# Shaping a minibinder against TrmK

The starting design is a 77-residue minibinder that lays three helices against the tRNA (adenine(22)-N(1))-methyltransferase TrmK of Dolosigranulum savutiense. All structures here are computed models, so every effect on binding is a prediction rather than a measurement.

Target sequence: MKLSKRLWAVAQYVKKEARVADIGSDHAHLPIWLAREGNLAFAVAGEVVKGPYDNAVDEVKQADLSERIAVRLGDGLDVINRSDQIDTITICGMGGQLISDILQRGIASGRFKQTERLILQPNVGEAQLRAFLTSIHYEIVAEEILEDQEHIYEIIVAEPATEPVQLSIDEQVFGKFLMREKSAIFKKKWQAEHDKLDYILGQLDQARDDVTENVANIKEQQQHIKEMIQS

Starting binder: EDDFVDFLIEKMEKLFKIFRELIEEDGSYRRDFRSLKRRYEEVEDNGDDDDSEDKALELFSEFIDLAFFFERRRRRR

Binder helix 1 sets F4, F7 and K11 against the target's Q203–N214 stretch. Helix 2 lies along target residues M94–D101. Helix 3 runs from the target's N214, past I200 and K196, to V124 and H151.

Each design is compared with the parent sequence, meaning the best so far. Substitutions carry forward only when predicted binding improves.

## The surface around target Q97 and V124

The first design makes the substitution E62W in helix 3, and predicted binding is much weaker. The glutamate only grazes the target's Q97, yet with tryptophan the binder cannot be placed reliably. The large ring may not fit here, though the contacts do not establish a cause.

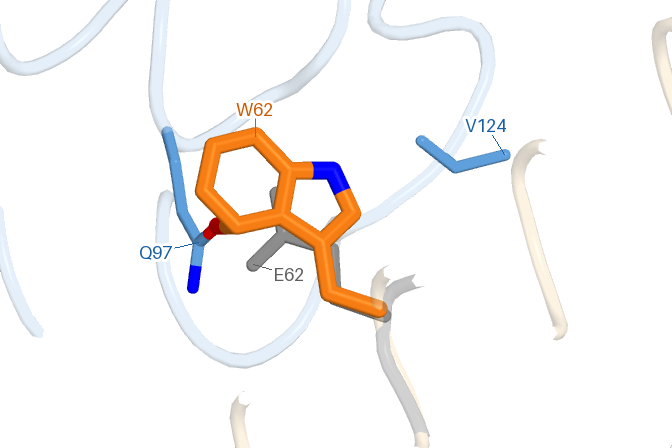
E62W is shown near target Q97 and V124, with the old side chain gray, the new one orange and target residues blue. In every panel, a dashed line is a polar contact in that particular model; only those that persist from model to model count as bonds in the text.

In helix 2, R39E makes predicted binding far weaker. The arginine rests against target Q97, while the variant has no dependable bound arrangement. Reversing the charge near the target's acidic D101 may introduce repulsion.

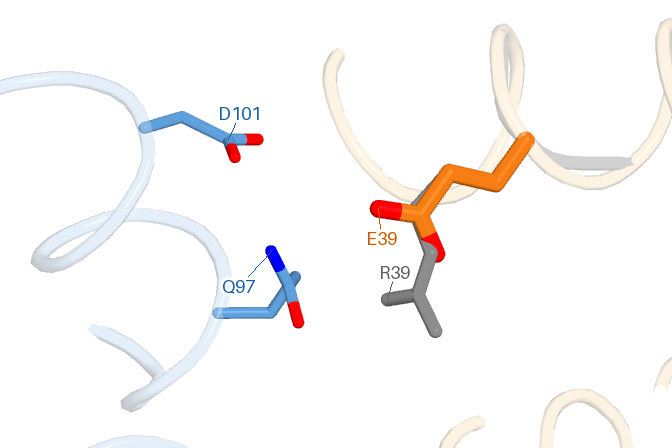
R39E is overlaid on the earlier design's pose, beside target Q97 and D101.

Combining D32H in helix 2 with L57G, D65F and F68R in helix 3 gives much weaker predicted binding. In the parent sequence, D32 hydrogen-bonds to the target's G95 backbone, L57 touches N214, D65 forms a salt bridge with K196, and F68 lies against K196 and Y199. The variant's placement is uncertain. Removing an acid and adding arginine beside target K196 could be costly, as could glycine within a helix, but these effects cannot be separated.

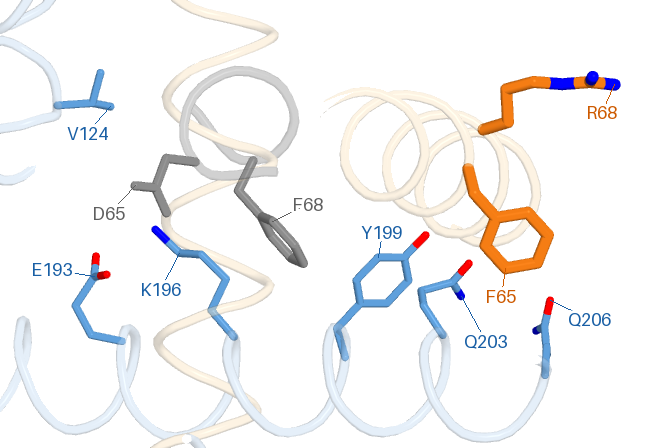
D65F and F68R are overlaid on the earlier pose, near target V124, E193, K196 and Y199.

## From target L204 across to H151

With L57W in helix 3, predicted binding is stronger. Leucine touches the target's polar N214, whereas tryptophan reaches the hydrophobic L204 and I218. Covering these with a broad ring probably outweighs the loss of packing between binder F7 and target Q203, and between binder S35 and target L98. L57W joins the parent sequence.

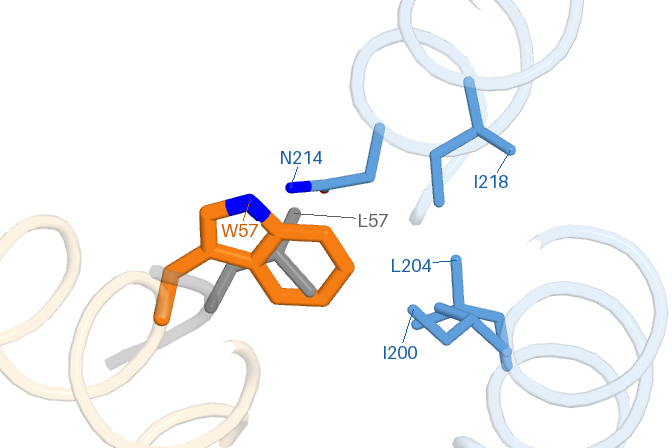
L57W appears among target I200, L204, N214 and I218.

Near the end of helix 3, R73A leaves predicted binding about the same. Alanine gives up arginine's packing against target H151 but keeps the backbone hydrogen bond to it, suggesting that the long side chain adds little. The parent sequence keeps R73.

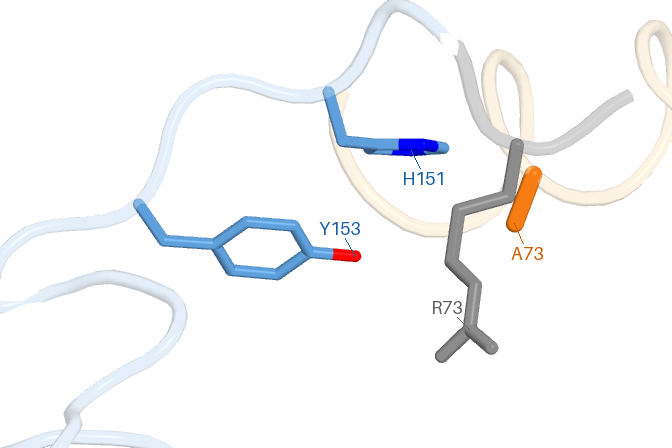
R73A is shown with target H151 and Y153.

The next design joins F4Y, F7Y and K11V in helix 1 with L66I in helix 3, and its predicted binding is weaker. The tyrosines hydrogen-bond to target N214 and the D205 backbone, but the phenylalanines' contacts with L204, Q206 and A207 disappear. Valine cannot make lysine's hydrogen bonds to target Q203 and Q206, and I66 scarcely reaches target V124. Any of these losses could contribute.

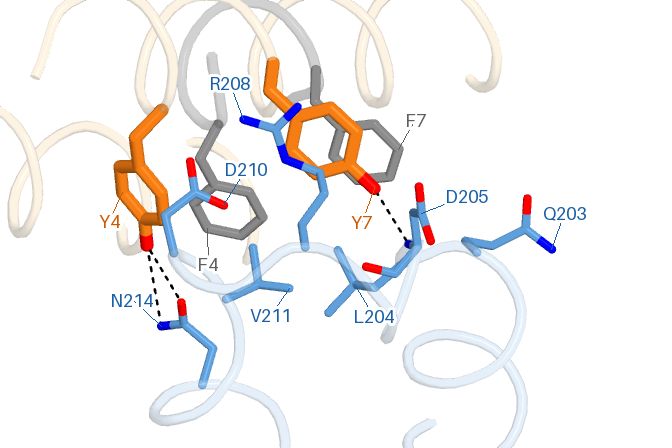
F4Y and F7Y are shown with target residues including L204, D205, R208 and N214.

Spread over all three helices, D3N, R39K, F69N and R73Y together weaken predicted binding. Binder F69 nestles among target N123, V124, H151 and Y153, while the smaller asparagine retains only V124. Binder Y73 leaves H151 for the target's G95 and N123, K39 only brushes Q97, and position 3 stays peripheral. Losing the ring at 69 is a plausible cause, although this design does not isolate it.

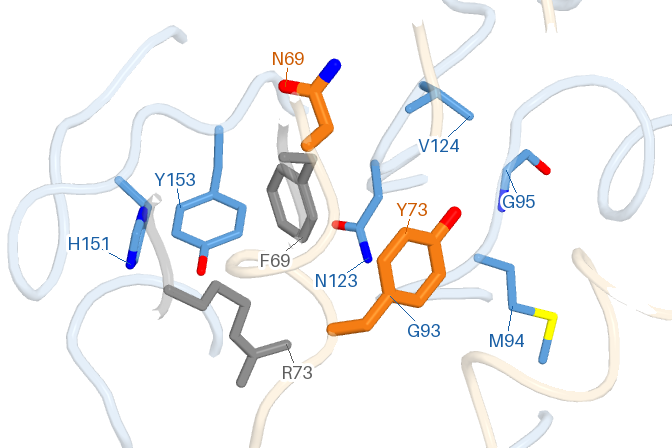
F69N and R73Y appear with target G95, N123, V124, H151 and Y153.

After R72H in helix 3, predicted binding is essentially unchanged. Histidine keeps arginine's contact with target H151 and adds a hydrogen bond to the E150 backbone. Such a bond may gain little because it replaces bonds to water. The substitution is not retained.

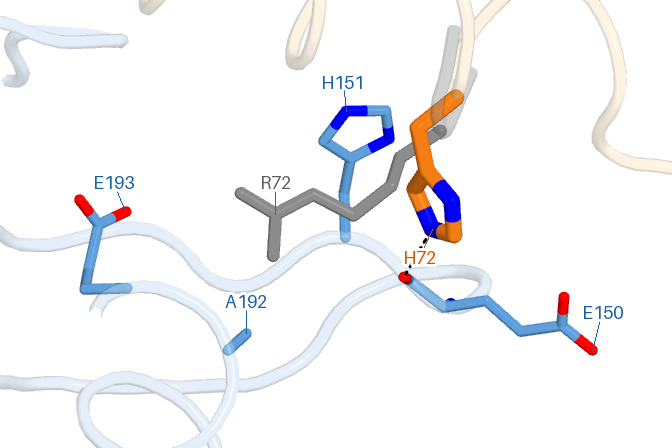
R72H is drawn with target E150, H151, A192 and E193.

F69Y adds a hydroxyl to a helix 3 ring, and predicted binding becomes much weaker. Tyrosine still touches target N123 and H151, but loses V124, Y153 and the backbone hydrogen bond to H151. The site seems to suit a plain hydrophobic ring, a reading that also fits the design containing F69N.

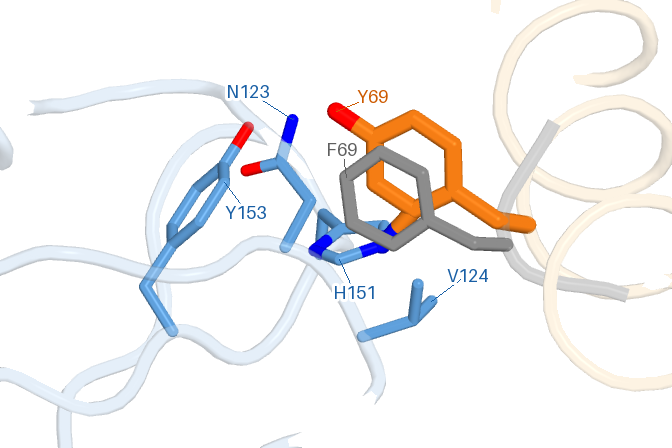
F69Y is shown among target N123, V124, H151 and Y153.

## The target's K196–I218 helices and their surroundings

S61L, in the middle of helix 3, strengthens predicted binding. Serine has no lasting target contact, while leucine meets the target's I200, and binder W57 picks up a contact with N214. The leucine sits a helical turn from W57 and probably extends the same hydrophobic patch. S61L is carried forward.

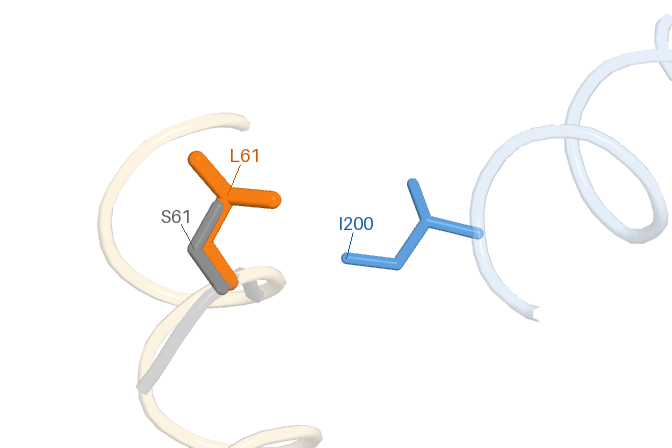
S61L is shown beside target I200.

A design with D3P, F4K and L8F in helix 1 and S35L in helix 2 has stronger predicted binding. Proline removes a negative charge near target D209. K4 trades phenylalanine's packing for hydrogen bonds to target N214 and the D210 backbone. Target L204, previously covered by F4, now meets binder F7 and the new F8, whose predecessor made no consistent contact.

On helix 2, L35 lies against target Q97, L98 and D101, a surface serine hardly reaches, and binder R31 gains a salt bridge with target D75. Binder contacts with M94 are lost. All four substitutions enter the parent sequence, with their separate contributions unresolved by this design.

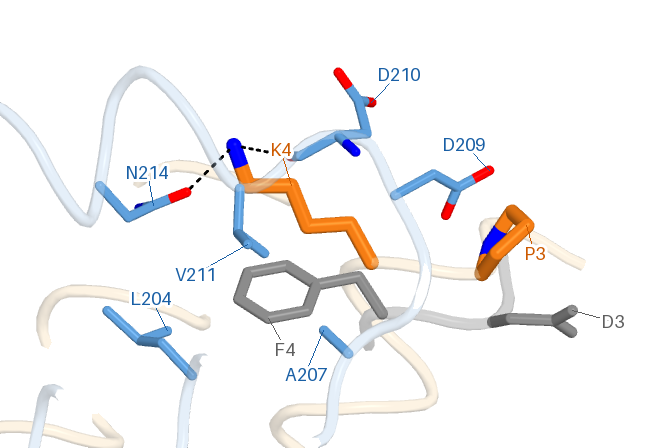
F4K and D3P appear near target L204, D209, D210 and N214.

Back in helix 3, R73I makes no appreciable difference to predicted binding and is not kept. Isoleucine loses both the packing and the backbone hydrogen bond to target H151. As with alanine, the result suggests that arginine is dispensable here.

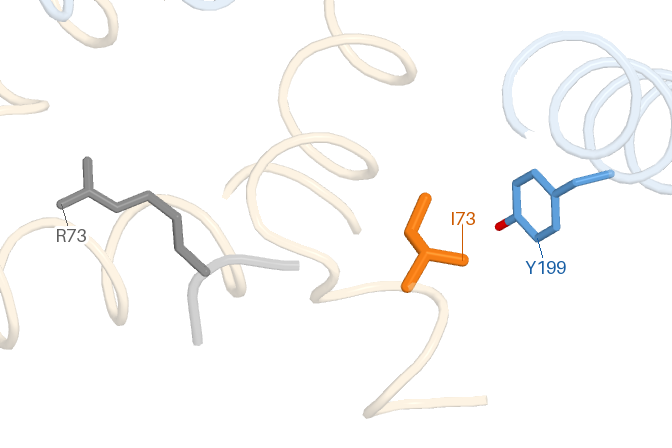
R73I is shown with target Y199, with the old binder overlaid on the new pose.

When D6R reverses a charge in helix 1, predicted binding holds about level. Neither side chain engages the target consistently, which probably explains the tolerance. D6 stays.

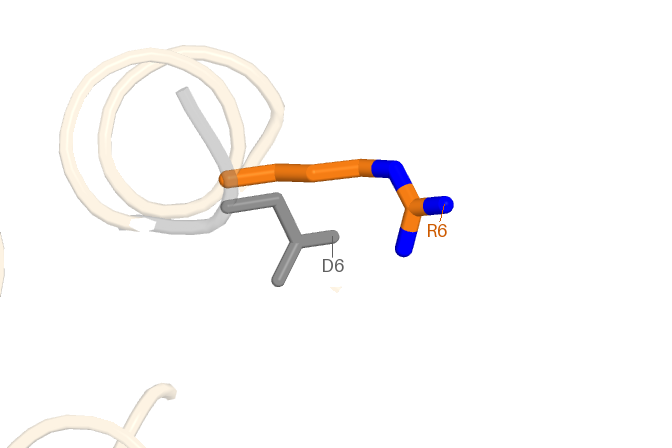
D6R is shown with no target residue close enough to draw.

The helix 1 substitution F8I yields weaker predicted binding. Phenylalanine reaches target L204, but the shorter, branched isoleucine finds no stable partner. Packing also lapses between binder K11 and target Q203, and between binder W57 and target I200. This single change supports a role for the F8 ring in the parent sequence.

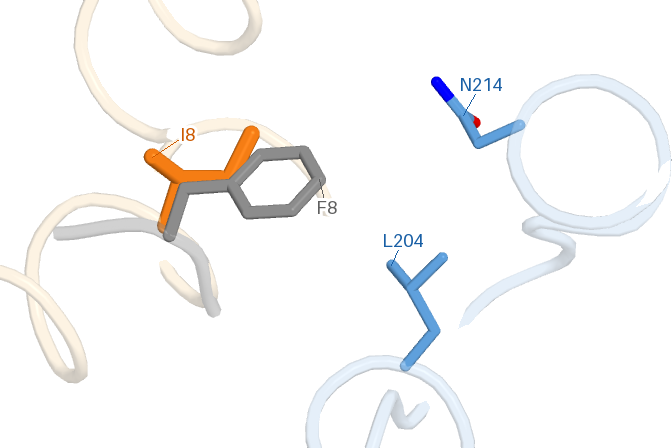
F8I is drawn beside target L204 and N214.

Further along helix 1, L15E weakens predicted binding. Leucine has no regular target contact and glutamate merely skims target Y199, so direct contacts explain little. The charge may disturb packing among the binder's own helices, and binder K11 does lose its packing against target Q203.

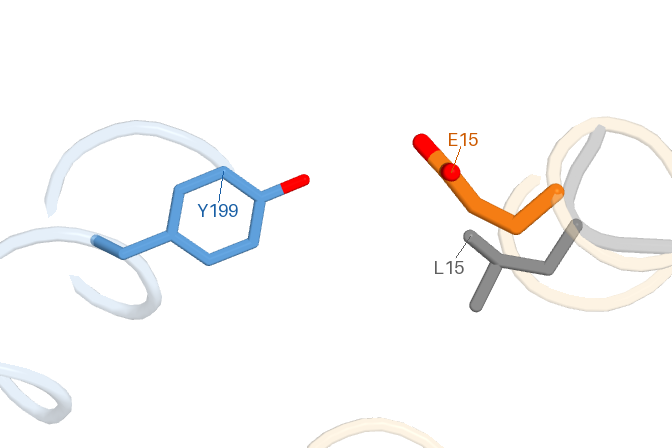
L15E is shown near target Y199.

## The patch around target D75 and L98

With R31L, D32L and L35F in helix 2 and F68Y in helix 3, predicted binding is far weaker. Both new leucines touch target L98, but R31's salt bridge to target D75 and D32's hydrogen bond to the G95 backbone are gone. F35 and Y68 keep their predecessors' partners. The lost polar links are plausible causes, despite new salt bridges from binder R34 and R38, though added bulk at 35 or 68 may also matter.

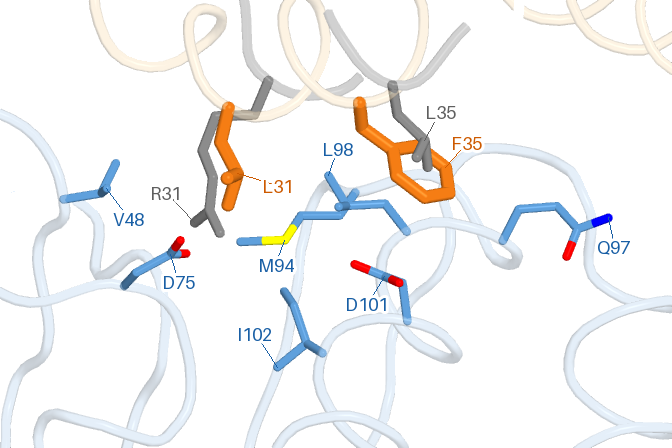
R31L and L35F appear with target residues including D75, Q97, L98 and D101.

## The interface as a whole

The best design carries D3P, F4K, L8F, S35L, L57W and S61L, and its predicted binding is much stronger than that of the starting design.

Final binder: EDPKVDFFIEKMEKLFKIFRELIEEDGSYRRDFRLLKRRYEEVEDNGDDDDSEDKAWELFLEFIDLAFFFERRRRRR

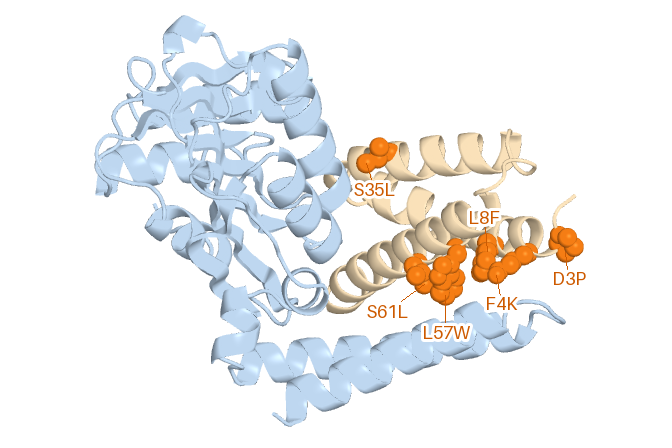
The final complex is shown with the target pale blue, the binder pale orange and side chains that differ from the start as orange spheres.

The predictions favor generous hydrophobic coverage of the target's I200, L204 and I218, supplied by tryptophan at binder position 57, leucine at 61 and phenylalanine at 8. They also favor phenylalanine at 69, against target N123, V124, H151 and Y153. Single substitutions support each of these choices.

Around that packing, the favored model uses polar partners: binder K4 with target N214, K11 with Q203 and Q206, R31 with D75, D32 with the G95 backbone, and D65 with K196. Evidence for these, and for leucine at 35, comes from combined substitutions and is less certain.

Binder positions 6, 72 and 73 tolerate the single changes tried. The predictions argue against tyrosine at 69, isoleucine at 8, tryptophan at 62 and glutamate at 15 or 39, and more tentatively against replacing the polar partners with hydrophobic side chains.